# Side-chain replacements in a minibinder against translation initiation factor IF-3

The target is bacterial translation initiation factor IF-3, which associates with the small ribosomal subunit as protein synthesis begins. The sequence used may cover only part of it.

Target sequence: MARERSLDLVEVSPNSDPPVCRIMDYGKYKFDQEKKQRIAKKNQHVTQIKEIRFQVGIDDHDYHVKLKHIKEFLEKKDKVRIFLRLRGRELAHKEFATTLMEKIANDLASVGQVDSEAKFMDKTAIMVISPKK

Starting 88-residue minibinder: SPPLLEALEYISEQPLPEGESRIALWFPPGVDPEEVYDELERLAREHGADPVITSYLKFFGGEVFRVFELDFEKKVPSPRDVVEFLAQ

Structure prediction before any mutation:
């Protein structure tokens, strides 16, 4: 039973077909990994890209909750990839996506910088924000 | 999708730590992240929840995983209840 942190409650067998998720004894699995990764610990941090999705019609509360998560990721020196998926009638109004992406970039300007401007891939707008410095 | 639903059903049968509002689901990297997002949002809405869902790749045990973190802004009864809730 995993007794440390809930963040790592579930482990999957990546070689299964179909894939199988299962809960593992995280303490034992983490211990074996620390023995294998001792040298990697000296580098302290491996930059990750955190991916988070927004919707055009997001209400103000949900927007700021997600923004808080993004700020935390940027403070940890991770990049954030922001996805905005257009659905239904929104596909005819790409300006809604552009407006939201600009708002996000402006609201994060104190802690991050746009690494890749918003661009569209079919039904999705994608923007990458990196931490400052 | 059938592989995601099978994974959620398997998780629902396992014990989970209590008292947390955040759950991590680990998948092999071949899963379609948009499909997983859609399914997780659907299941959460069916049960009256709207978690913040974040994904990233994590190297662990010599293998790469796609991790989805669900953060329930409001505290739910327990992570076990949430996983069982999502596995329906």
């Amino acid at each position: 039973m995993a007794r440390e942190r809930s963040l790592d409650l579930v482990e999957v067998s990546p070689n299964s077909d179909p894939p199988v998720c299962r809960i593992m004894d995280y303490g034992k699995y983490k211990f074996d990994q620390e023995k294998k990764q001792r040298i990697a610990k000296k580098n302290q941090h491996v930059t990750q890209i955190k991916e988070i999705r927004f919707q055009v019609g997001i209400d103000d509360h949900d927007y700021h909750v997600k923004l808080k998560h993004i700020k935390e990721f940027l403070e940890k020196k991770d990049k954030v990839r922001i996805f905005l998926r257009l659905r239904g009638r929104e596909l005819a109004h790409k300006e809604f996506a552009t407006t939201l992406m600009e708002k996000i970039a402006n609201d994060l300007a104190s802690v991050g910088q746009v690494d890749s401007e918003a661009k569209f891939m079919d039904k999705t707008a994608i923007m990458v924000i990196s931490p400052k410095k | 999708s059938p592989p995601l639903l099978e994974a959620l059903e398997y998780i629902s049968e396992q014990p989970l730590p209590e008292g947390e509002s955040r759950i991590a689901l680990w998948f092999p990297p071949g899963v379609d992240p948009e499909e997983v997002y859609d399914e997780l949002e659907r299941l959460a809405r069916e049960h009256g929840a709207d978690p913040v869902i974040t994904s990233y790749l994590k190297f662990f045990g010599g293998e790469v995983f796609r991790v989805f973190e669900l953060d329930f802004e409001k505290k739910v009864p327990s992570p076990r209840d949430v996983v069982e809730f999502l596995a329906q």

The target site includes the Ile49–Arg53 strand, the nearby Phe83, Arg85 and Arg87, and a helix carrying His61, Lys66, His69 and Phe73. It extends to the Asp8–Glu11 strand and the helix bearing Tyr26 and Tyr29.

All structures here are predictions, and their effects on binding are computed rather than measured. Each step makes one or more replacements in the incumbent, the best binder so far, and is compared with it.

## E13P

E13P ranks better and becomes the incumbent. Neither glutamate nor proline at this position in the binder's first strand contacts the target steadily. The binder adopts a different pose, but local contacts do not explain the gain.

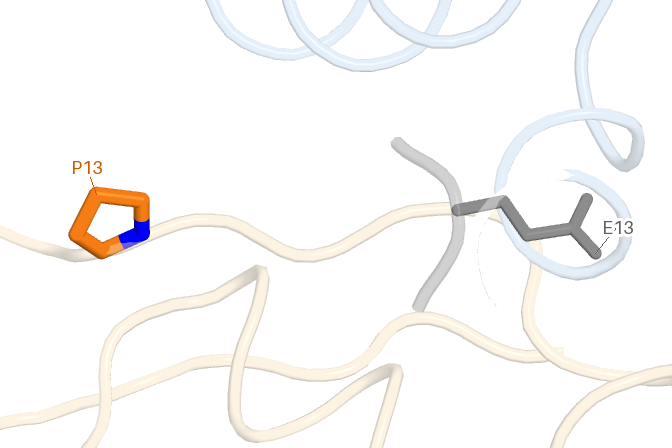
E13P with the old binder laid onto the new pose and no target residue in range; close-ups show old side chains gray, new ones orange and target residues blue. These views use one predicted model apiece and draw its polar contacts as dashes; some don't hold up in repeat predictions, and the text doesn't count them.

## R80W

R80W is predicted to be tolerated, leaving the incumbent unchanged. In the binder's third helix, arginine only grazes target Arg3, whereas tryptophan packs against target Tyr26 in a shifted pose. The aromatic contact brings no net benefit.

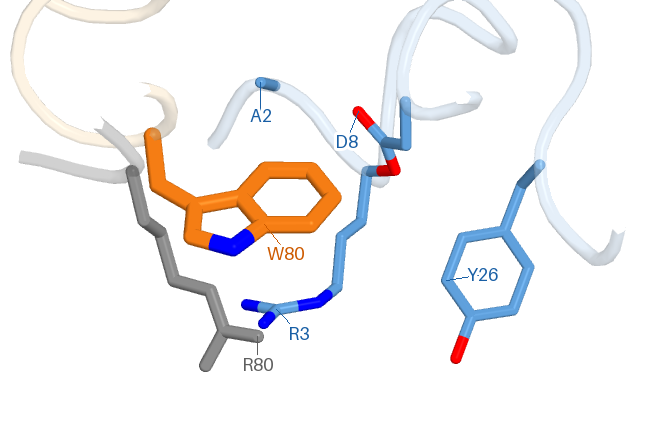
R80W with target Ala2, Arg3, Asp8 and Tyr26.

## Y37E/D38E

This pair in the binder's second helix ranks worse and is dropped. Glu37 keeps the tyrosine's packing on target Arg53 and adds a salt bridge, while Glu38 trades bridges to target Arg53 and Arg85 for one to Arg87. The pose shifts, and binder Glu41 loses its own Arg53 bridge. The extra acid may largely redistribute pairings on this basic patch.

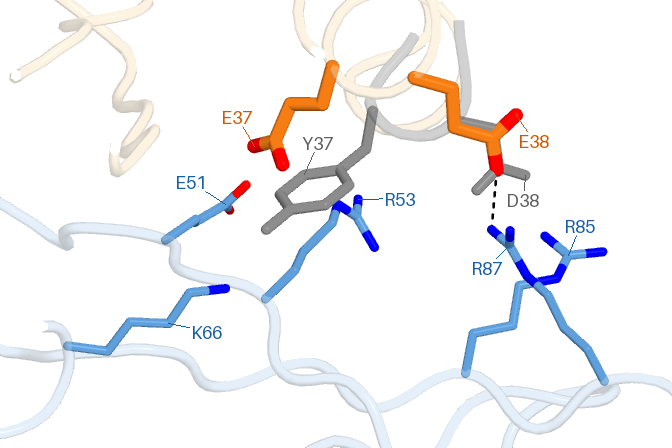
Y37E/D38E with target Glu51, Arg53, Arg85 and Arg87.

## Y10L

Predicted binding is weaker with Y10L, so tyrosine stays. Neither residue makes steady target contact from the first strand, and the contacts offer no explanation beyond a shifted pose.

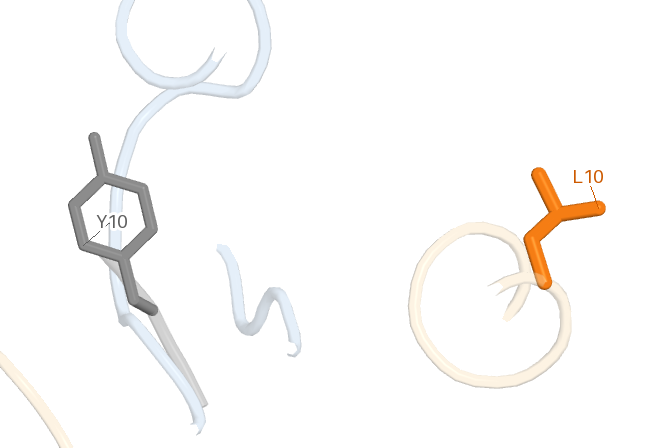
Y10L with the old binder laid onto the new pose and no target residue in range.

## S55T/L57N

S55T/L57N ranks level with the incumbent and is not kept. In the binder's third strand, Thr55 preserves the backbone pairing with target Glu51 but swaps serine's additional hydrogen bond for packing. Asn57 forms a backbone hydrogen bond to target Gln48, which leucine only brushed. Backbone pairing may matter more here than side-chain identity.

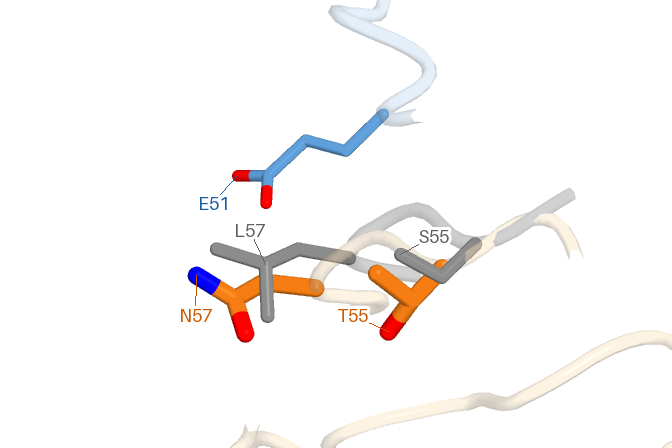
S55T/L57N with target Glu51.

## Y37K

Y37K is predicted to be severely damaging and is rejected. Tyrosine's packing on target Arg53 disappears, lysine finds no steady partner, and the pose changes. A positive charge probably suits this arginine-rich patch poorly, and both charged residues tried at 37 give up a ring that can lie against arginine.

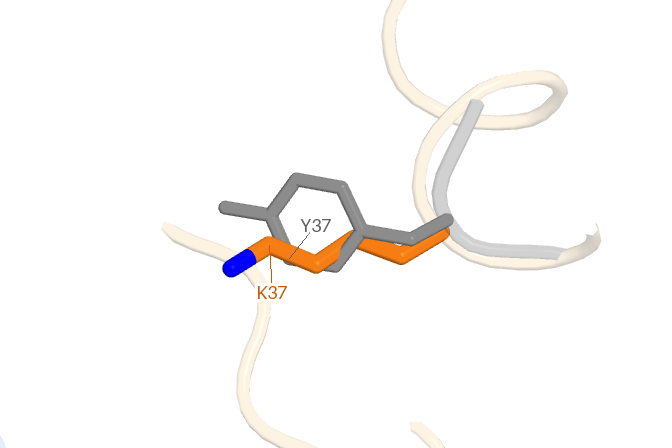
Y37K with the old binder laid onto the new pose and no target residue in range.

## E9R/T54V

E9R/T54V is predicted to bind more tightly and takes over as incumbent. In the third strand, Val54 retains threonine's packing on target Lys50 and Phe73 and adds Ile52. Exchanging a hydroxyl for a methyl plausibly suits this nonpolar patch. Arg9 approaches the like-charged target Lys35, where glutamate had no steady contact, and binder Tyr37 gains packing on target Phe83. Neither replacement is tested alone.

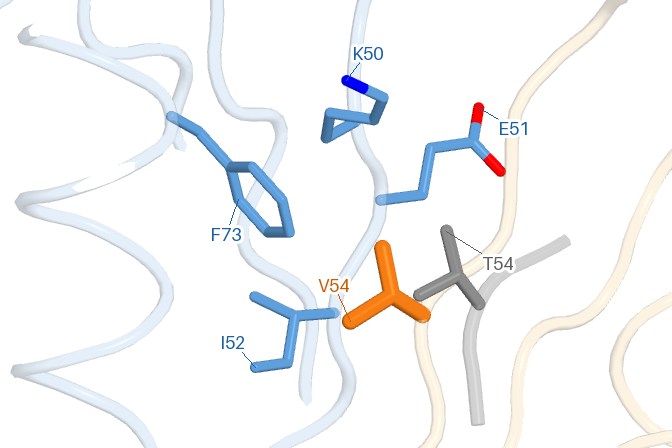
T54V with target Lys50, Glu51, Ile52 and Phe73.

## E6A/R9M/V52Y

This combination ranks far worse and is discarded. Position 6 has no steady contact before or after, and Met9 exchanges proximity to target Lys35 for glancing contacts with Val10 and Val12. In the binder's loop, Val52 packs on target Lys66 and His69, but tyrosine keeps only His69. The ring may be too bulky, though its share of the loss is unknown.

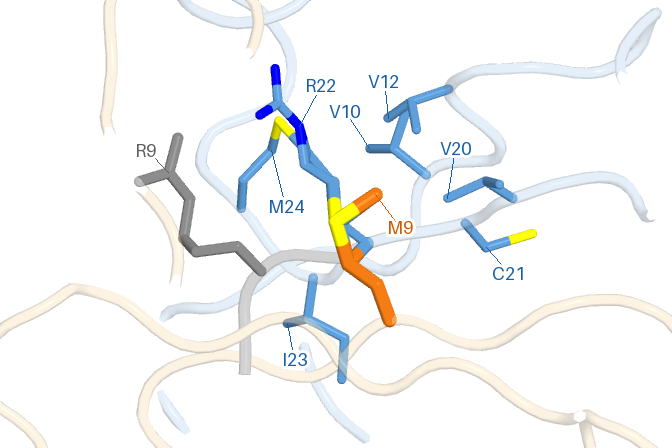
R9M with the old binder laid onto the new pose, showing target Val10, Val12 and Val20–Met24.

## Y56V/R66Q

Y56V/R66Q is predicted to bind much more weakly, and the incumbent stands. Val56 still packs on target Lys50, as tyrosine did. In the fourth strand, Gln66 hardly reaches target Glu51, with which arginine formed a salt bridge. Losing that charge pair is a plausible cause, but the smaller residue at 56 may contribute.

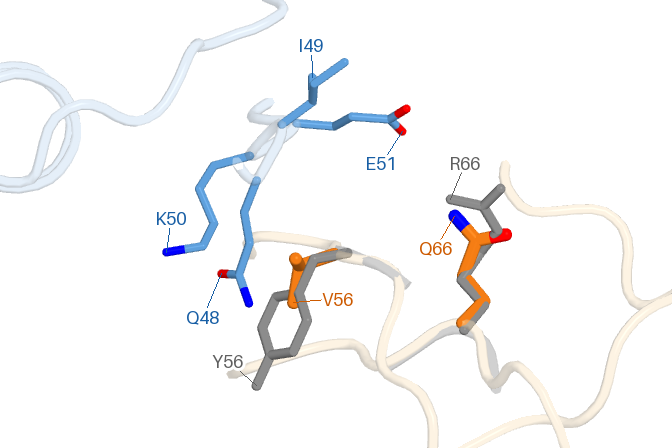
Y56V/R66Q with the old binder laid onto the new pose, showing target Gln48–Glu51.

## L57R

L57R leaves the ranking essentially unchanged and is not adopted. Leucine's backbone hydrogen bond to target Gln48 is lost as the pose shifts, and arginine makes no steady contact. That bond appears dispensable.

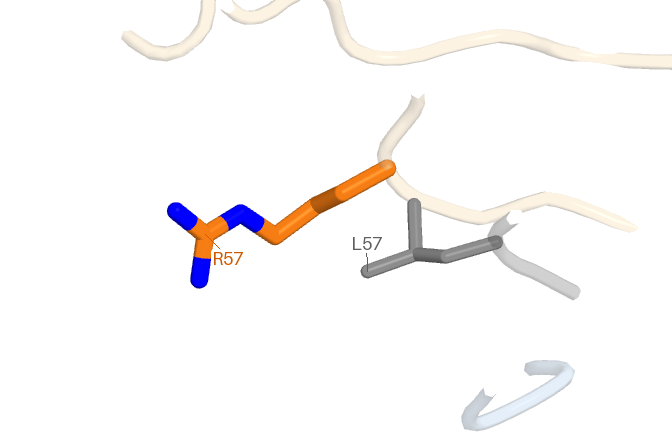
L57R with no target residue in range.

## P13M/E34I/R80Q

P13M/E34I/R80Q is predicted to be advantageous and becomes the incumbent. Met13 pairs its backbone with target Asp8, where proline only skimmed target Pro19 and Cys21. Unlike proline, methionine has an amide hydrogen available for strand pairing.

In the second helix, Ile34 gives up salt bridges to target Arg53 and Arg85 and packing on Phe83, resting against Arg85 instead. Gln80 loses arginine's faint contacts with target Leu7–Leu9. Elsewhere, binder Tyr37 and Asp50 gain hydrogen bonds to target Glu51 and His61 respectively, while binder Asp38 loses its bridge to Arg85. The credit cannot be divided among the three replacements.

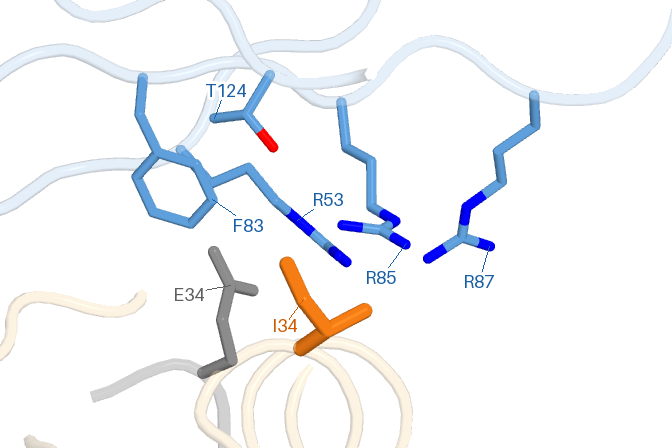
E34I with target Arg53, Phe83, Arg85 and Arg87.

## V52A

V52A is predicted to be tolerated, and valine remains. Alanine keeps the packing on target Lys66 and His69 but loses Val65, which binder Pro51 picks up. This loop position seems to need only a small side chain.

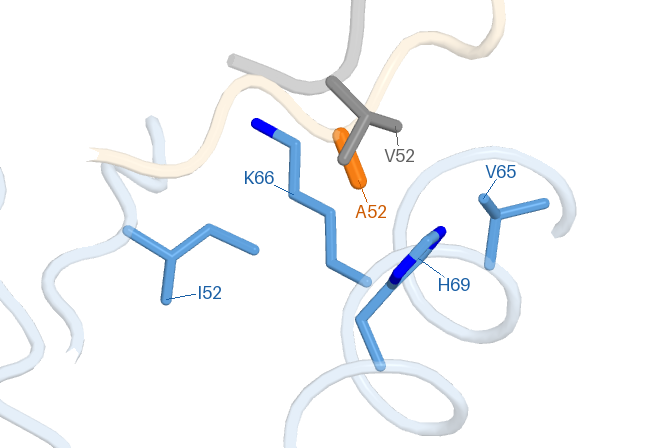
V52A with target Ile52, Val65, Lys66 and His69.

## L8R/I53F/Y56G

These replacements rank far worse and are abandoned. Beforehand, the loop residues Leu8 and Ile53 lightly touch target Val12 and Glu51–Arg53 respectively, and Tyr56 packs on target Lys50. The variant has no reliable pose, so its contacts are unknown. Glycine could remove packing and loosen the third strand, but its effect is not isolated.

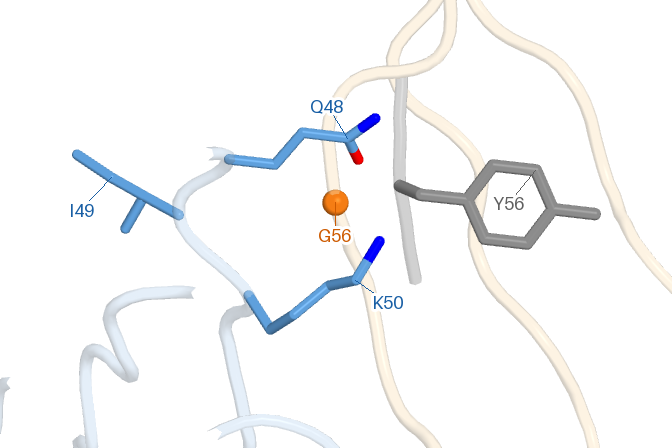
Y56G with target Gln48, Ile49 and Lys50.

## F60N

F60N is predicted to weaken binding greatly and is not retained. From the third strand, phenylalanine packs on target Leu9, Tyr26 and Tyr29, whereas asparagine merely grazes target Gln44. The pose shifts, and binder Asp50 and Val52 also lose contacts. The ring probably anchors the binder in this hydrophobic cluster.

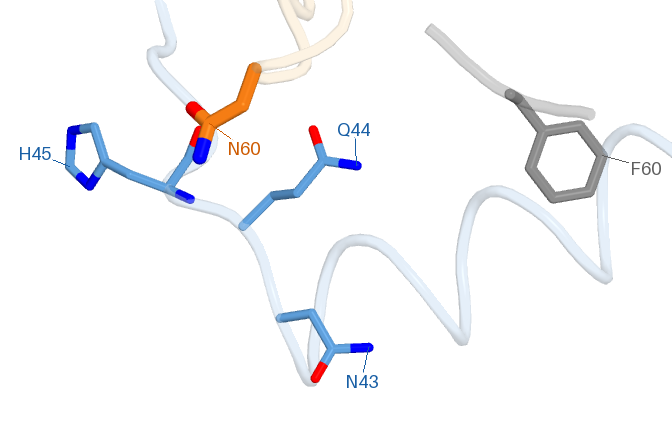
F60N with the old binder laid onto the new pose, showing target Asn43, Gln44 and His45.

## W26R/I34Q

W26R/I34Q ranks worse, so the incumbent holds. Trp26, in the binder's second strand, packs on target Tyr26, but arginine makes no steady contact. Gln34 trades packing on target Arg85 for a hydrogen bond to Arg53 and packing on Phe83, while binder Tyr37 loses its own Phe83 contact. Either the lost aromatic pairing or this rearrangement could be responsible.

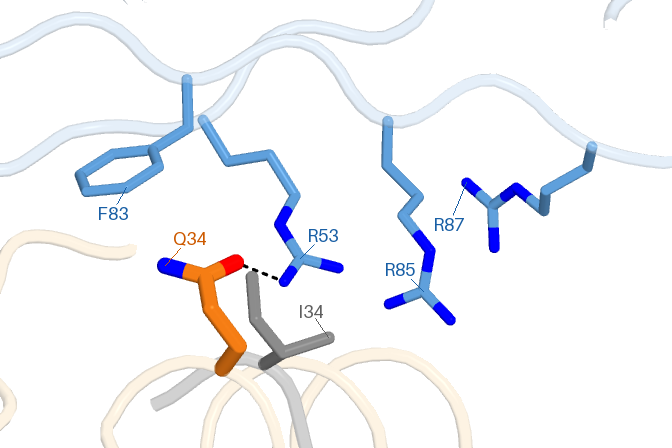
I34Q with target Arg53, Phe83, Arg85 and Arg87.

## E6Q/F60H/G61I

A large drop in rank follows E6Q/F60H/G61I, which is set aside. Binder Glu6 and Gly61 have only marginal contacts, with target Pro14 and Gln33 respectively, while Phe60 occupies the hydrophobic cluster. The variant cannot be placed with confidence. A more polar residue at 60 again accompanies a loss, though replacing the loop glycine may also matter.

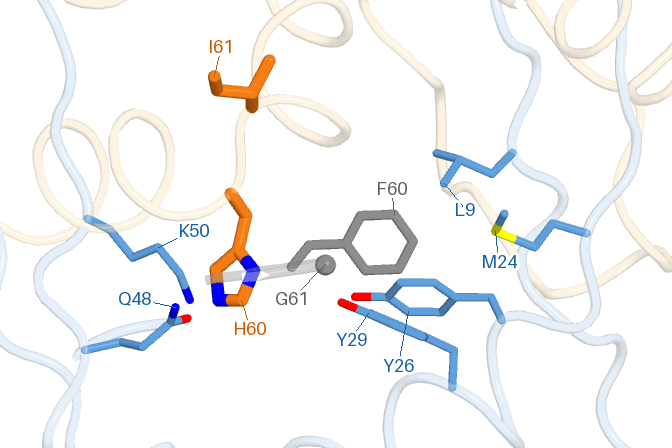
F60H/G61I laid onto the earlier design's pose, with target Leu9, Met24, Tyr26 and Tyr29.

## G62S

G62S is predicted to be damaging, and glycine stays. Neither loop residue contacts the target steadily, so the interface does not explain the result. The loop may need glycine's backbone freedom.

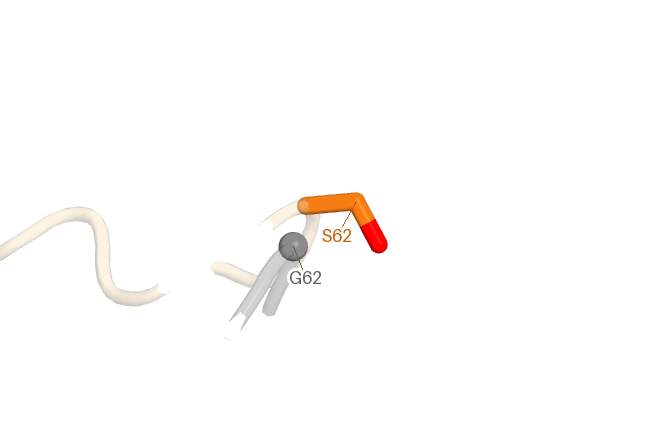
G62S with no target residue in range.

## E41K/V54A/F59S

E41K/V54A/F59S ranks far worse and goes no further. Lys41 reverses a charge that paired with target Arg53, and Ala54 shortens a side chain packed on target Lys50, Ile52 and Phe73. Ser59 replaces a ring with no steady target contact. No dependable pose emerges, and any of the three could contribute.

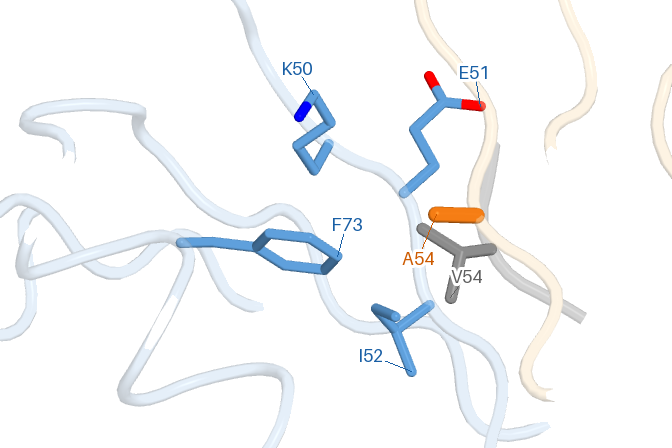
V54A with target Lys50, Glu51, Ile52 and Phe73.

## D38Y

D38Y ranks about the same, and aspartate is kept. Tyrosine replaces salt bridges to target Arg53 and Arg87 with packing on both and a hydrogen bond to Arg87. An aromatic face can apparently substitute for charge pairing here.

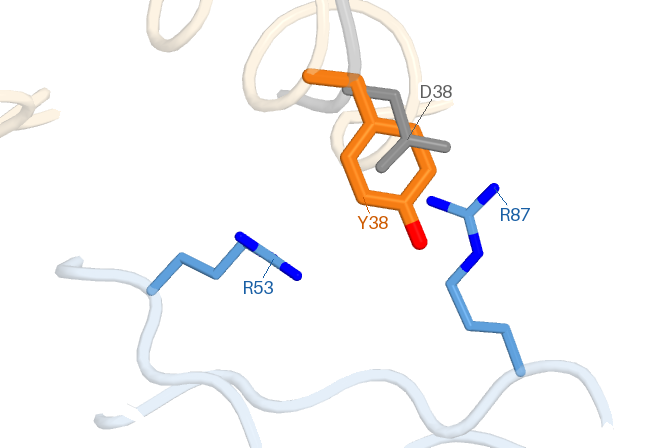
D38Y with target Arg53 and Arg87.

## The resulting design

The best design carries E9R/E13M/E34I/T54V/R80Q. It ranks far better than the start, and its interface is predicted with confidence.

Final sequence: SPPLLEALRYISMQPLPEGESRIALWFPPGVDPIEVYDELERLAREHGADPVIVSYLKFFGGEVFRVFELDFEKKVPSPQDVVEFLAQ

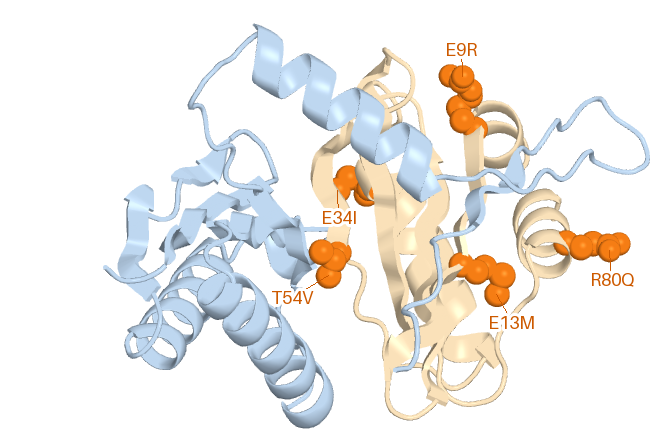
The final complex, with the target pale blue, the binder pale orange and side chains that differ from the start as orange spheres.

## What the target wants from a binder

The predictions favor backbone pairing along two target strands: binder Ser55 with target Glu51, and binder Ile11 and Met13 with target Val10 and Asp8. Hydrophobic packing supports these pairings, most clearly from binder Phe60 against target Leu9, Tyr26 and Tyr29. Binder Val54 and Trp26 also appear useful, as do Tyr56 and the Arg66 salt bridge, although all four were changed only in combinations.

Facing the target's arginines, the predictions favor tyrosine at binder position 37, accept aspartate or tyrosine at 38, and retain glutamate at 41. Position 34 can do without a salt bridge. Position 52 accepts valine or alanine, and 57 is permissive.

The clearest replacements to avoid are lysine at 37 and asparagine at 60, with bulk at 52 and positive charge at 41 also suspect. Binder Tyr10 and Gly62 are best kept too, since replacing either lowers the rank even without the loss of a steady target contact.